The target was monoamine oxidase from Paracoccaceae.

Target sequence: MSLFYEDVQTGASYTTPVHRITETDIADFCRLTRDHHPLHTDAAYARGAGFPGLIAHGLYGLALMEGLKTELHLYDESSIASLGWDKVRFRTPLLANDIVHVEMDFVAKRESRGRGVVTEAVRLMRGADVVMDAEHVSLIRIRG

Starting binder sequence: MKITKKDVKKISKELAKEFGLSEKDLEKLLEKSLEKMKKQGDDNEGKVLYVMAFYVAKDINDPKQLEKLNEIVEKYAKKFGVKFRKRR

Modelled complex:
Amino acid sequence: MSLFYEDVQTGASYTTPVHRITETDIADFCRLTRDHHPLHTDAAYARGAGFPGLIAHGLYGLALMEGLKTELHLYDESSIASLGWDKVRFRTPLLANDIVHVEMDFVAKRESRGRGVVTEAVRLMRGADVVMDAEHVSLIRIRG
Amino acid sequence: MKITKKDVKKISKELAKEFGLSEKDLEKLLEKSLEKMKKQGDDNEGKVLYVMAFYVAKDINDPKQLEKLNEIVEKYAKKFGVKFRKRR
């Protein structure tokens, strides 16, 4: 059931299913973004640089957080726009074949010009470890 | 929501049977993870299921098996107050 502004409860928390990051996904992101840095394409290079193996782009992790979050279907009928991402922090390397999931909390909401502005705290988790976190700001409809 | 010792045994048994793992090892992992959450003040114990999912999934390459893992994890996590994606 889609959440309109009135339905958003500050403090409410949501979690996505676990998802495996694949080498194919990382390669596709390289093609899409033109970022072919050898950290993302060459496992031996990544190991020589001190990483356990091939690593994903930090921005891939950010895009994945949004993608996995949309699978919660929180705003299917209410979403107007994303207003942006704030406070993005890459805390640990994201690796090929990592198993991840997303945790999201509603941390604030306010009305603005007849629409709802919702702030979400979003974390990409690897087991119990936070790989990265950010705030996402959603613009959504008020049911009225 | 609190995960009891009975819950720990039940969850660990189902995951061990489904994925060919040691029930005892999963019980130990689950108990340690719950203890860590209490020390950090996290009162949503259902999140521990994702630590279990991480451990179980590390060697799963078959998407169908990963889907099965997510189904089991969702079943138990819902019992302990974790909200999930809406189904059809």

All structures and binding outcomes here were predicted by computation, and none was measured.

## Round 1: Lys47

The first replacement was lysine 47 to asparagine, in the binder's third helix. The lysine formed a salt bridge with target Glu103, although it also lay near the like-charged target Arg123. With asparagine, binding was expected to fall far below that of the starting design, which remained the template. The variant could not be placed reliably on the target. A short, neutral side chain probably could not make up for the salt bridge.

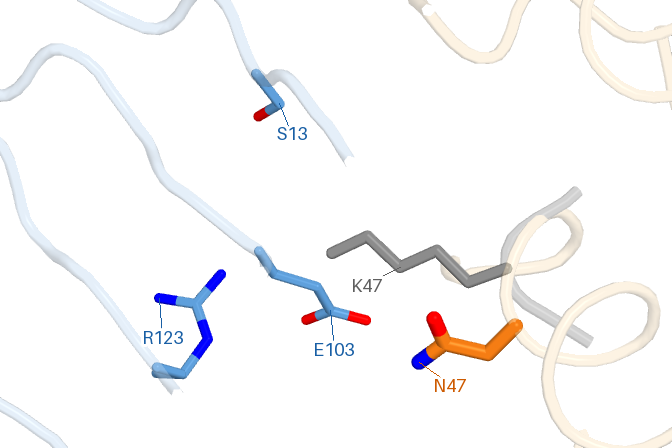
Lysine 47 (gray) to asparagine (orange), with target Ser13, Glu103 and Arg123 in blue. These views use one predicted model apiece and draw its polar contacts as dashes; a bond that most other predictions lack is treated as absent in the text.

## Round 2: Tyr50

Tyrosine 50 to leucine changed a third-helix residue that rested against target Thr15 and His101. Predicted affinity came out higher, and the variant became the template. Leucine kept both partners, while in the binder's C-terminal loop Val82 gained contact with target Thr15, and Phe84 with Thr15 and Thr16. The smaller side chain may have let that loop settle closer.

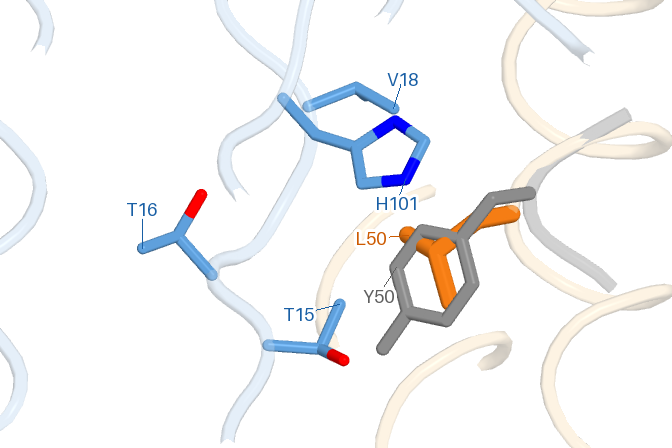
Tyrosine 50 to leucine, with target Thr15, Thr16, Val18 and His101.

## Round 3: Leu50 and Arg85

Leucine 50 to phenylalanine came with arginine 85 to lysine. Leu50 touched target Thr15 and His101; Arg85, in the C-terminal loop, hydrogen-bonded to the target's Met1 backbone and lay against its Tyr14, Leu72 and Leu74. Given both replacements, the model expected greatly diminished binding, and the template stood. Phenylalanine kept leucine's partners, but lysine retained only Leu72, and binder Val82 lost target Thr15. Either the ring's bulk or lysine's shorter reach could have been responsible.

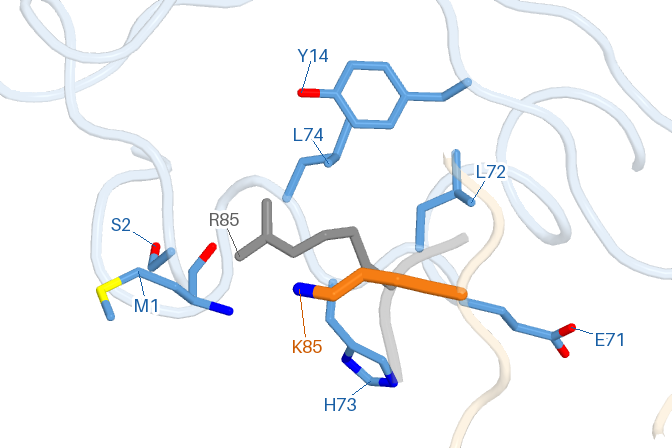
Arginine 85 to lysine, with target residues including Met1, Tyr14, Leu72 and Leu74.

## Round 4: Asn70

Asparagine 70 to tryptophan altered the fourth helix, where the asparagine met target Pro17 and hydrogen-bonded to the backbone of target Val18. Binding was expected to decrease sharply, so the template was kept. No dependable binding arrangement emerged, plausibly because the large ring could not reproduce the small amide's hydrogen bond.

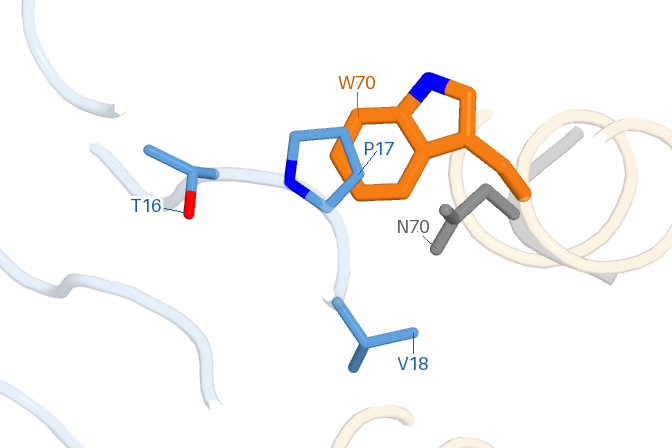
Asparagine 70 to tryptophan, laid onto the earlier design's pose, with target Thr16, Pro17 and Val18.

## Round 5: Phe54

Phenylalanine 54 to histidine exchanged a third-helix ring that sat against target Ile99, Arg126 and Gly127. This left modelled affinity higher, and His54 joined Leu50 in the template. Histidine touched the same residues, so the contacts did not explain the gain. A smaller, polar ring may better suit a site offering backbone groups and an arginine.

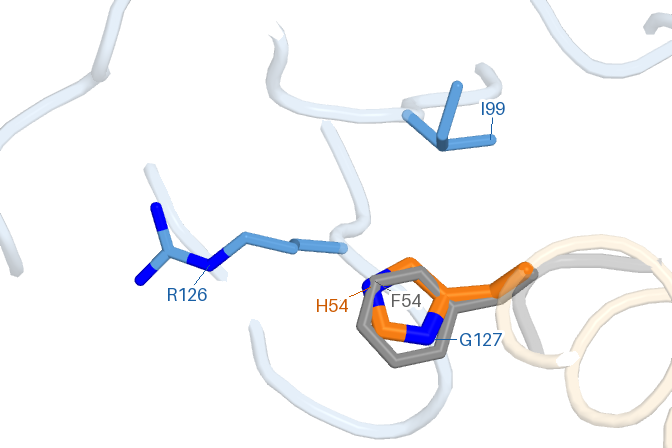
Phenylalanine 54 to histidine, with target Ile99, Arg126 and Gly127.

## Round 6: Lys86

Lysine 86 to tyrosine changed a loop residue that only grazed target Glu71, Leu72 and His73. The model expected much weaker binding, and the replacement was dropped. Tyrosine found no lasting partner. Losing a positive charge near Glu71 may have mattered, though such light contacts hardly explained so large an effect.

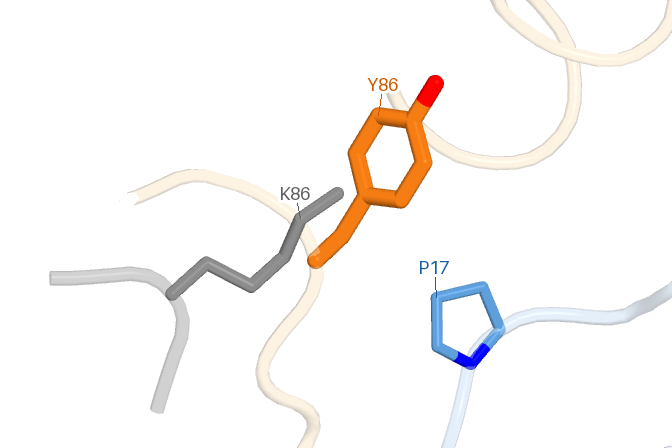
Lysine 86 to tyrosine, with the old binder laid onto the new pose and target Pro17 drawn.

## Round 7: Phe84

Phenylalanine 84 to tyrosine added a hydroxyl to a loop residue lying against target Thr16 and Pro17. Predicted binding fell far below that of the template, which was retained. The variant's position on the target was uncertain. The hydroxyl may have lacked room or a hydrogen-bond partner.

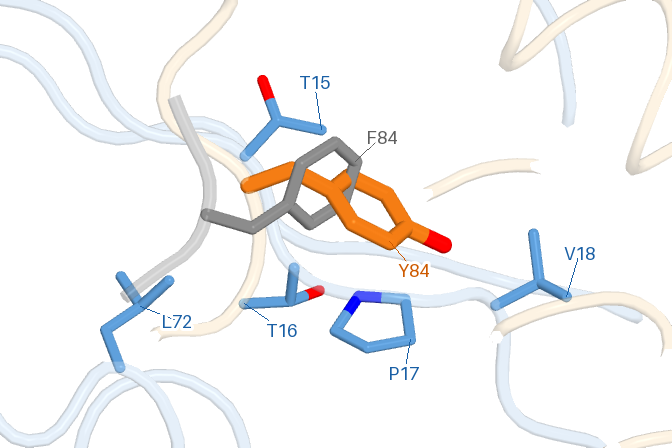
Phenylalanine 84 to tyrosine, with target Thr15 through Val18 and Leu72.

## Round 8: Leu50

Leucine 50 to tyrosine restored the starting residue where leucine touched target Thr15 and His101. This left predicted affinity lower, and Leu50 stayed. Tyrosine held both contacts, but binder Phe84 lost target Thr16 and Pro17. As in round 2, a ring here seemed to hinder the loop's approach.

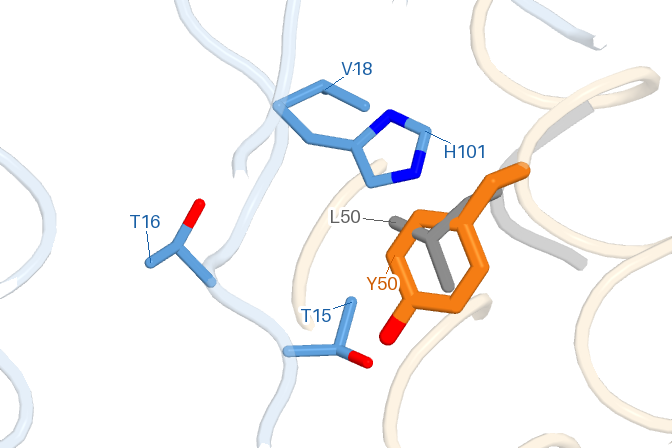
Leucine 50 to tyrosine, with target Thr15, Thr16, Val18 and His101.

## Round 9: Val48 and Phe84

Valine 48 to alanine accompanied phenylalanine 84 to threonine. Val48, in the third helix, had no persistent target contact, while Phe84 touched target Thr16 and Pro17. Given the pair, the model expected improved binding, and both entered the template.

Ala48 stayed off the interface, and Thr84 only brushed target Thr15 and Leu72. Elsewhere, binder Lys36 reached target Ala128, binder Val51 reached target Gly127, and binder His54 traded packing against target Ile99 for a hydrogen bond to its backbone. The binder may have settled closer to the target loop around Gly127, but neither replacement could be credited alone.

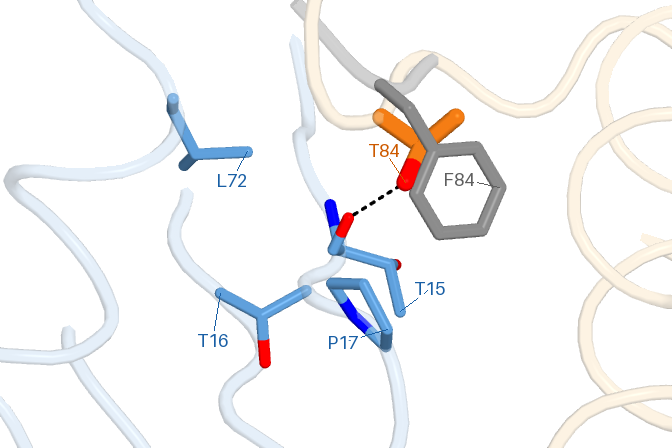
Phenylalanine 84 to threonine, with target Thr15, Thr16, Pro17 and Leu72.

## Round 10: Lys58 and Arg85

Lysine 58 to methionine was combined with arginine 85 to lysine. The backbone of Lys58, in the third helix, hydrogen-bonded to target Arg20, and Arg85 now leaned on target Pro17 and Glu71. Binding was expected to decrease greatly, and neither was kept.

Met58 merely skimmed target Arg20 and Ile99, as Lys85 did target Leu72. The contacts gained in round 9 disappeared, although binder Asn44 bonded to target Ser13 and binder His54 again rested on Ile99. Lys85 was the likelier cause, having also featured in round 3, but it was not isolated.

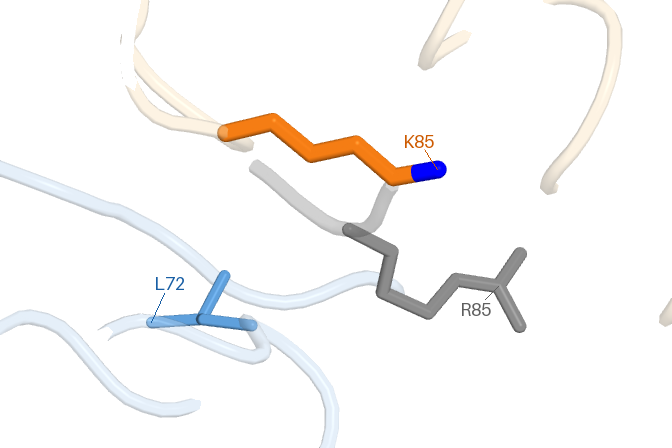
Arginine 85 to lysine, with the old binder laid onto the new pose and target Leu72 drawn.

## Round 11: Glu23 and Asp43

Glutamate 23 to glutamine, in the second helix, came with aspartate 43 to lysine, in a loop. Neither original residue consistently touched the target. Predicted affinity stayed about where it was, and the template was unchanged. The new residues also stayed clear, probably too distant for their charges to matter.

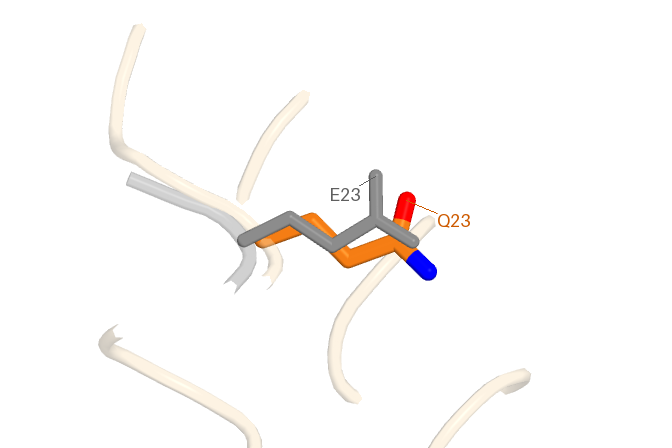
Glutamate 23 to glutamine, with no target residue near enough to draw.

## Round 12: Lys58 and Tyr76

Lysine 58 to methionine was paired with tyrosine 76 to phenylalanine. Lys58 bonded through its backbone to target Arg20, while Tyr76, in the fourth helix, lay off the interface. The model expected essentially unaltered binding, so the template stood. Phe76 gained no partner, and Met58 kept the backbone bond, which needs no particular side chain. This tolerance pointed further toward Lys85 as the problem in round 10.

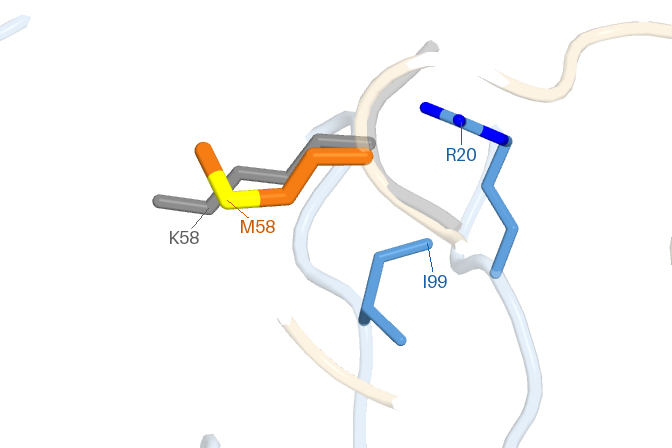
Lysine 58 to methionine, with target Arg20 and Ile99.

## Round 13: Asn70

Asparagine 70 to leucine revisited the residue that touched target Pro17 and bonded to the target's Val18 backbone. Computed binding dropped steeply, and Asn70 stayed. The model found no trustworthy placement for the variant. Leucine is close to asparagine in size but has a nonpolar side chain, suggesting that the hydrogen bond mattered here and in round 4.

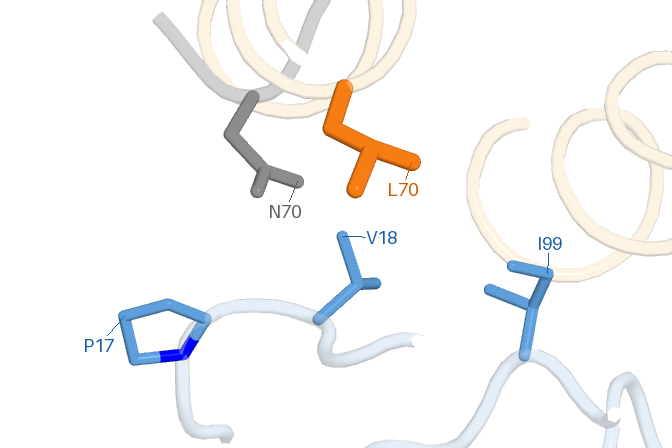
Asparagine 70 to leucine, with target Pro17, Val18 and Ile99.

## Round 14: Leu50 and Lys58

Leucine 50 to serine came with lysine 58 to methionine. Leu50 contacted target Thr15 and His101, and the Lys58 backbone engaged target Arg20. The pair left predicted affinity lower and was not carried forward.

Ser50 kept only His101, and Met58 just grazed target Ile99. Binder Lys36, Val51 and Glu74 lost target Ala128, Gly127 and Pro17, respectively, while binder Asn44 gained hydrogen bonds to target Ser13. Serine was probably too small and polar to fill leucine's place, though Met58 may have contributed.

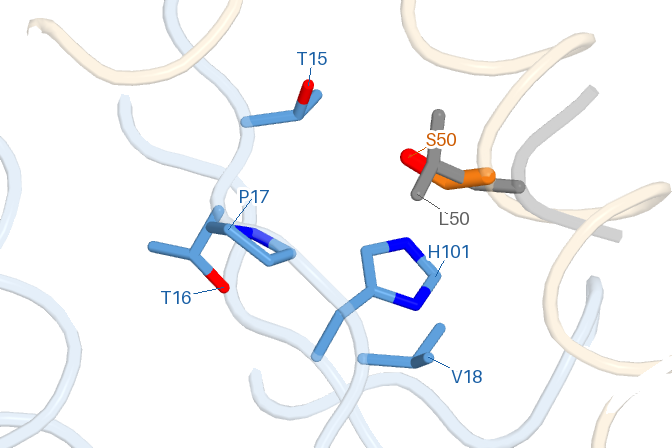
Leucine 50 to serine, with target Thr15 through Val18 and His101.

## Round 15: Gln65

Glutamine 65 to glutamate changed a fourth-helix residue with no regular target partner. The model expected about the same binding, and the template remained. Glutamate likewise made no stable contact, which probably explained the indifference to its charge.

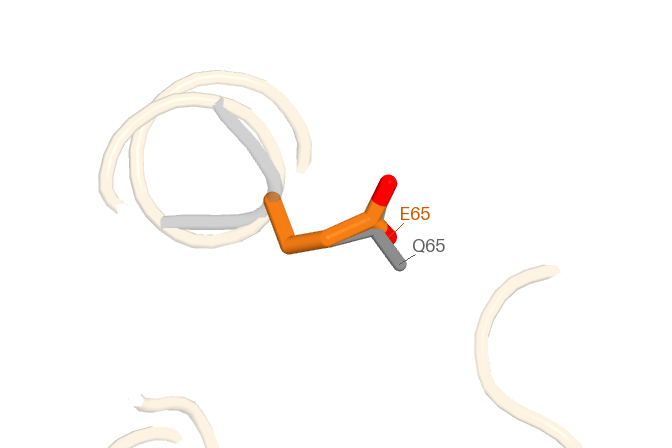
Glutamine 65 to glutamate, with no target residue near enough to draw.

## Round 16: His54 and Asn70

Histidine 54 to glutamate accompanied asparagine 70 to valine. His54 hydrogen-bonded to the target backbone at Ile99 and Gly127 and lay against Arg126 and Gly127; Asn70 held target Pro17 and Val18. Binding was expected to fall far below that of the template, which was kept. No reliable complex was obtained. Neither new side chain normally donates a hydrogen bond, so both sites may have suffered, but their effects could not be separated.

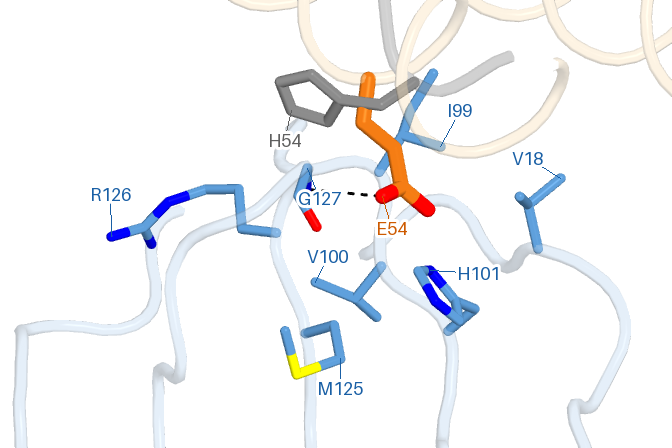
Histidine 54 to glutamate, with target residues including Ile99, Arg126 and Gly127.

## What the predictions favored

The best design was the round 9 template, predicted to bind far better than the start and with a confidently modelled interface. It carried tyrosine 50 to leucine, phenylalanine 54 to histidine, valine 48 to alanine and phenylalanine 84 to threonine.

Final binder sequence: MKITKKDVKKISKELAKEFGLSEKDLEKLLEKSLEKMKKQGDDNEGKALLVMAHYVAKDINDPKQLEKLNEIVEKYAKKFGVKTRKRR

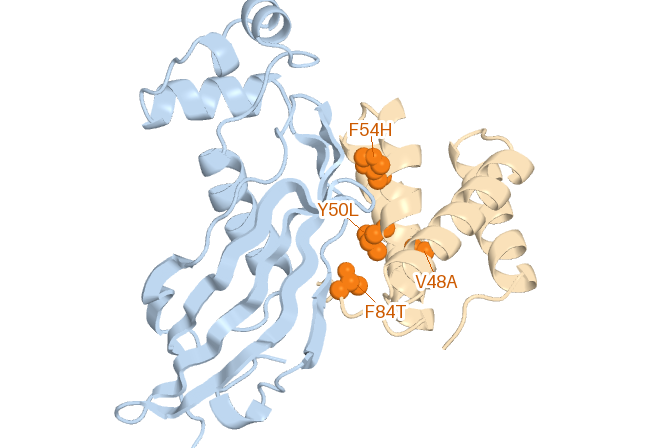
The final complex, with the target pale blue, the binder pale orange and side chains that differ from the start as orange spheres.

Along the binder's third helix, the predictions favored a long, positive side chain at 47 facing target Glu103, a medium aliphatic one at 50 against target Thr15 and His101, and histidine at 54 bonding to the target backbone at Ile99 and Gly127. Target Arg20 was held by the binder's backbone at 57, 58 and 60. Position 70 favored asparagine's small amide beside the target's Val18 backbone.

In the C-terminal loop, binder Lys83 paired backbone to backbone with target Thr15. The predictions favored keeping Lys86 and probably Arg85, while Thr84 was supported only alongside Ala48. They argued against aromatic rings or serine at 50, hydrophobic residues at 70, and tyrosine at 84 or 86, with phenylalanine and serine at 50 seen only in paired replacements. The changes tried away from the interface at 23, 43, 65 and 76 offered no predicted gain.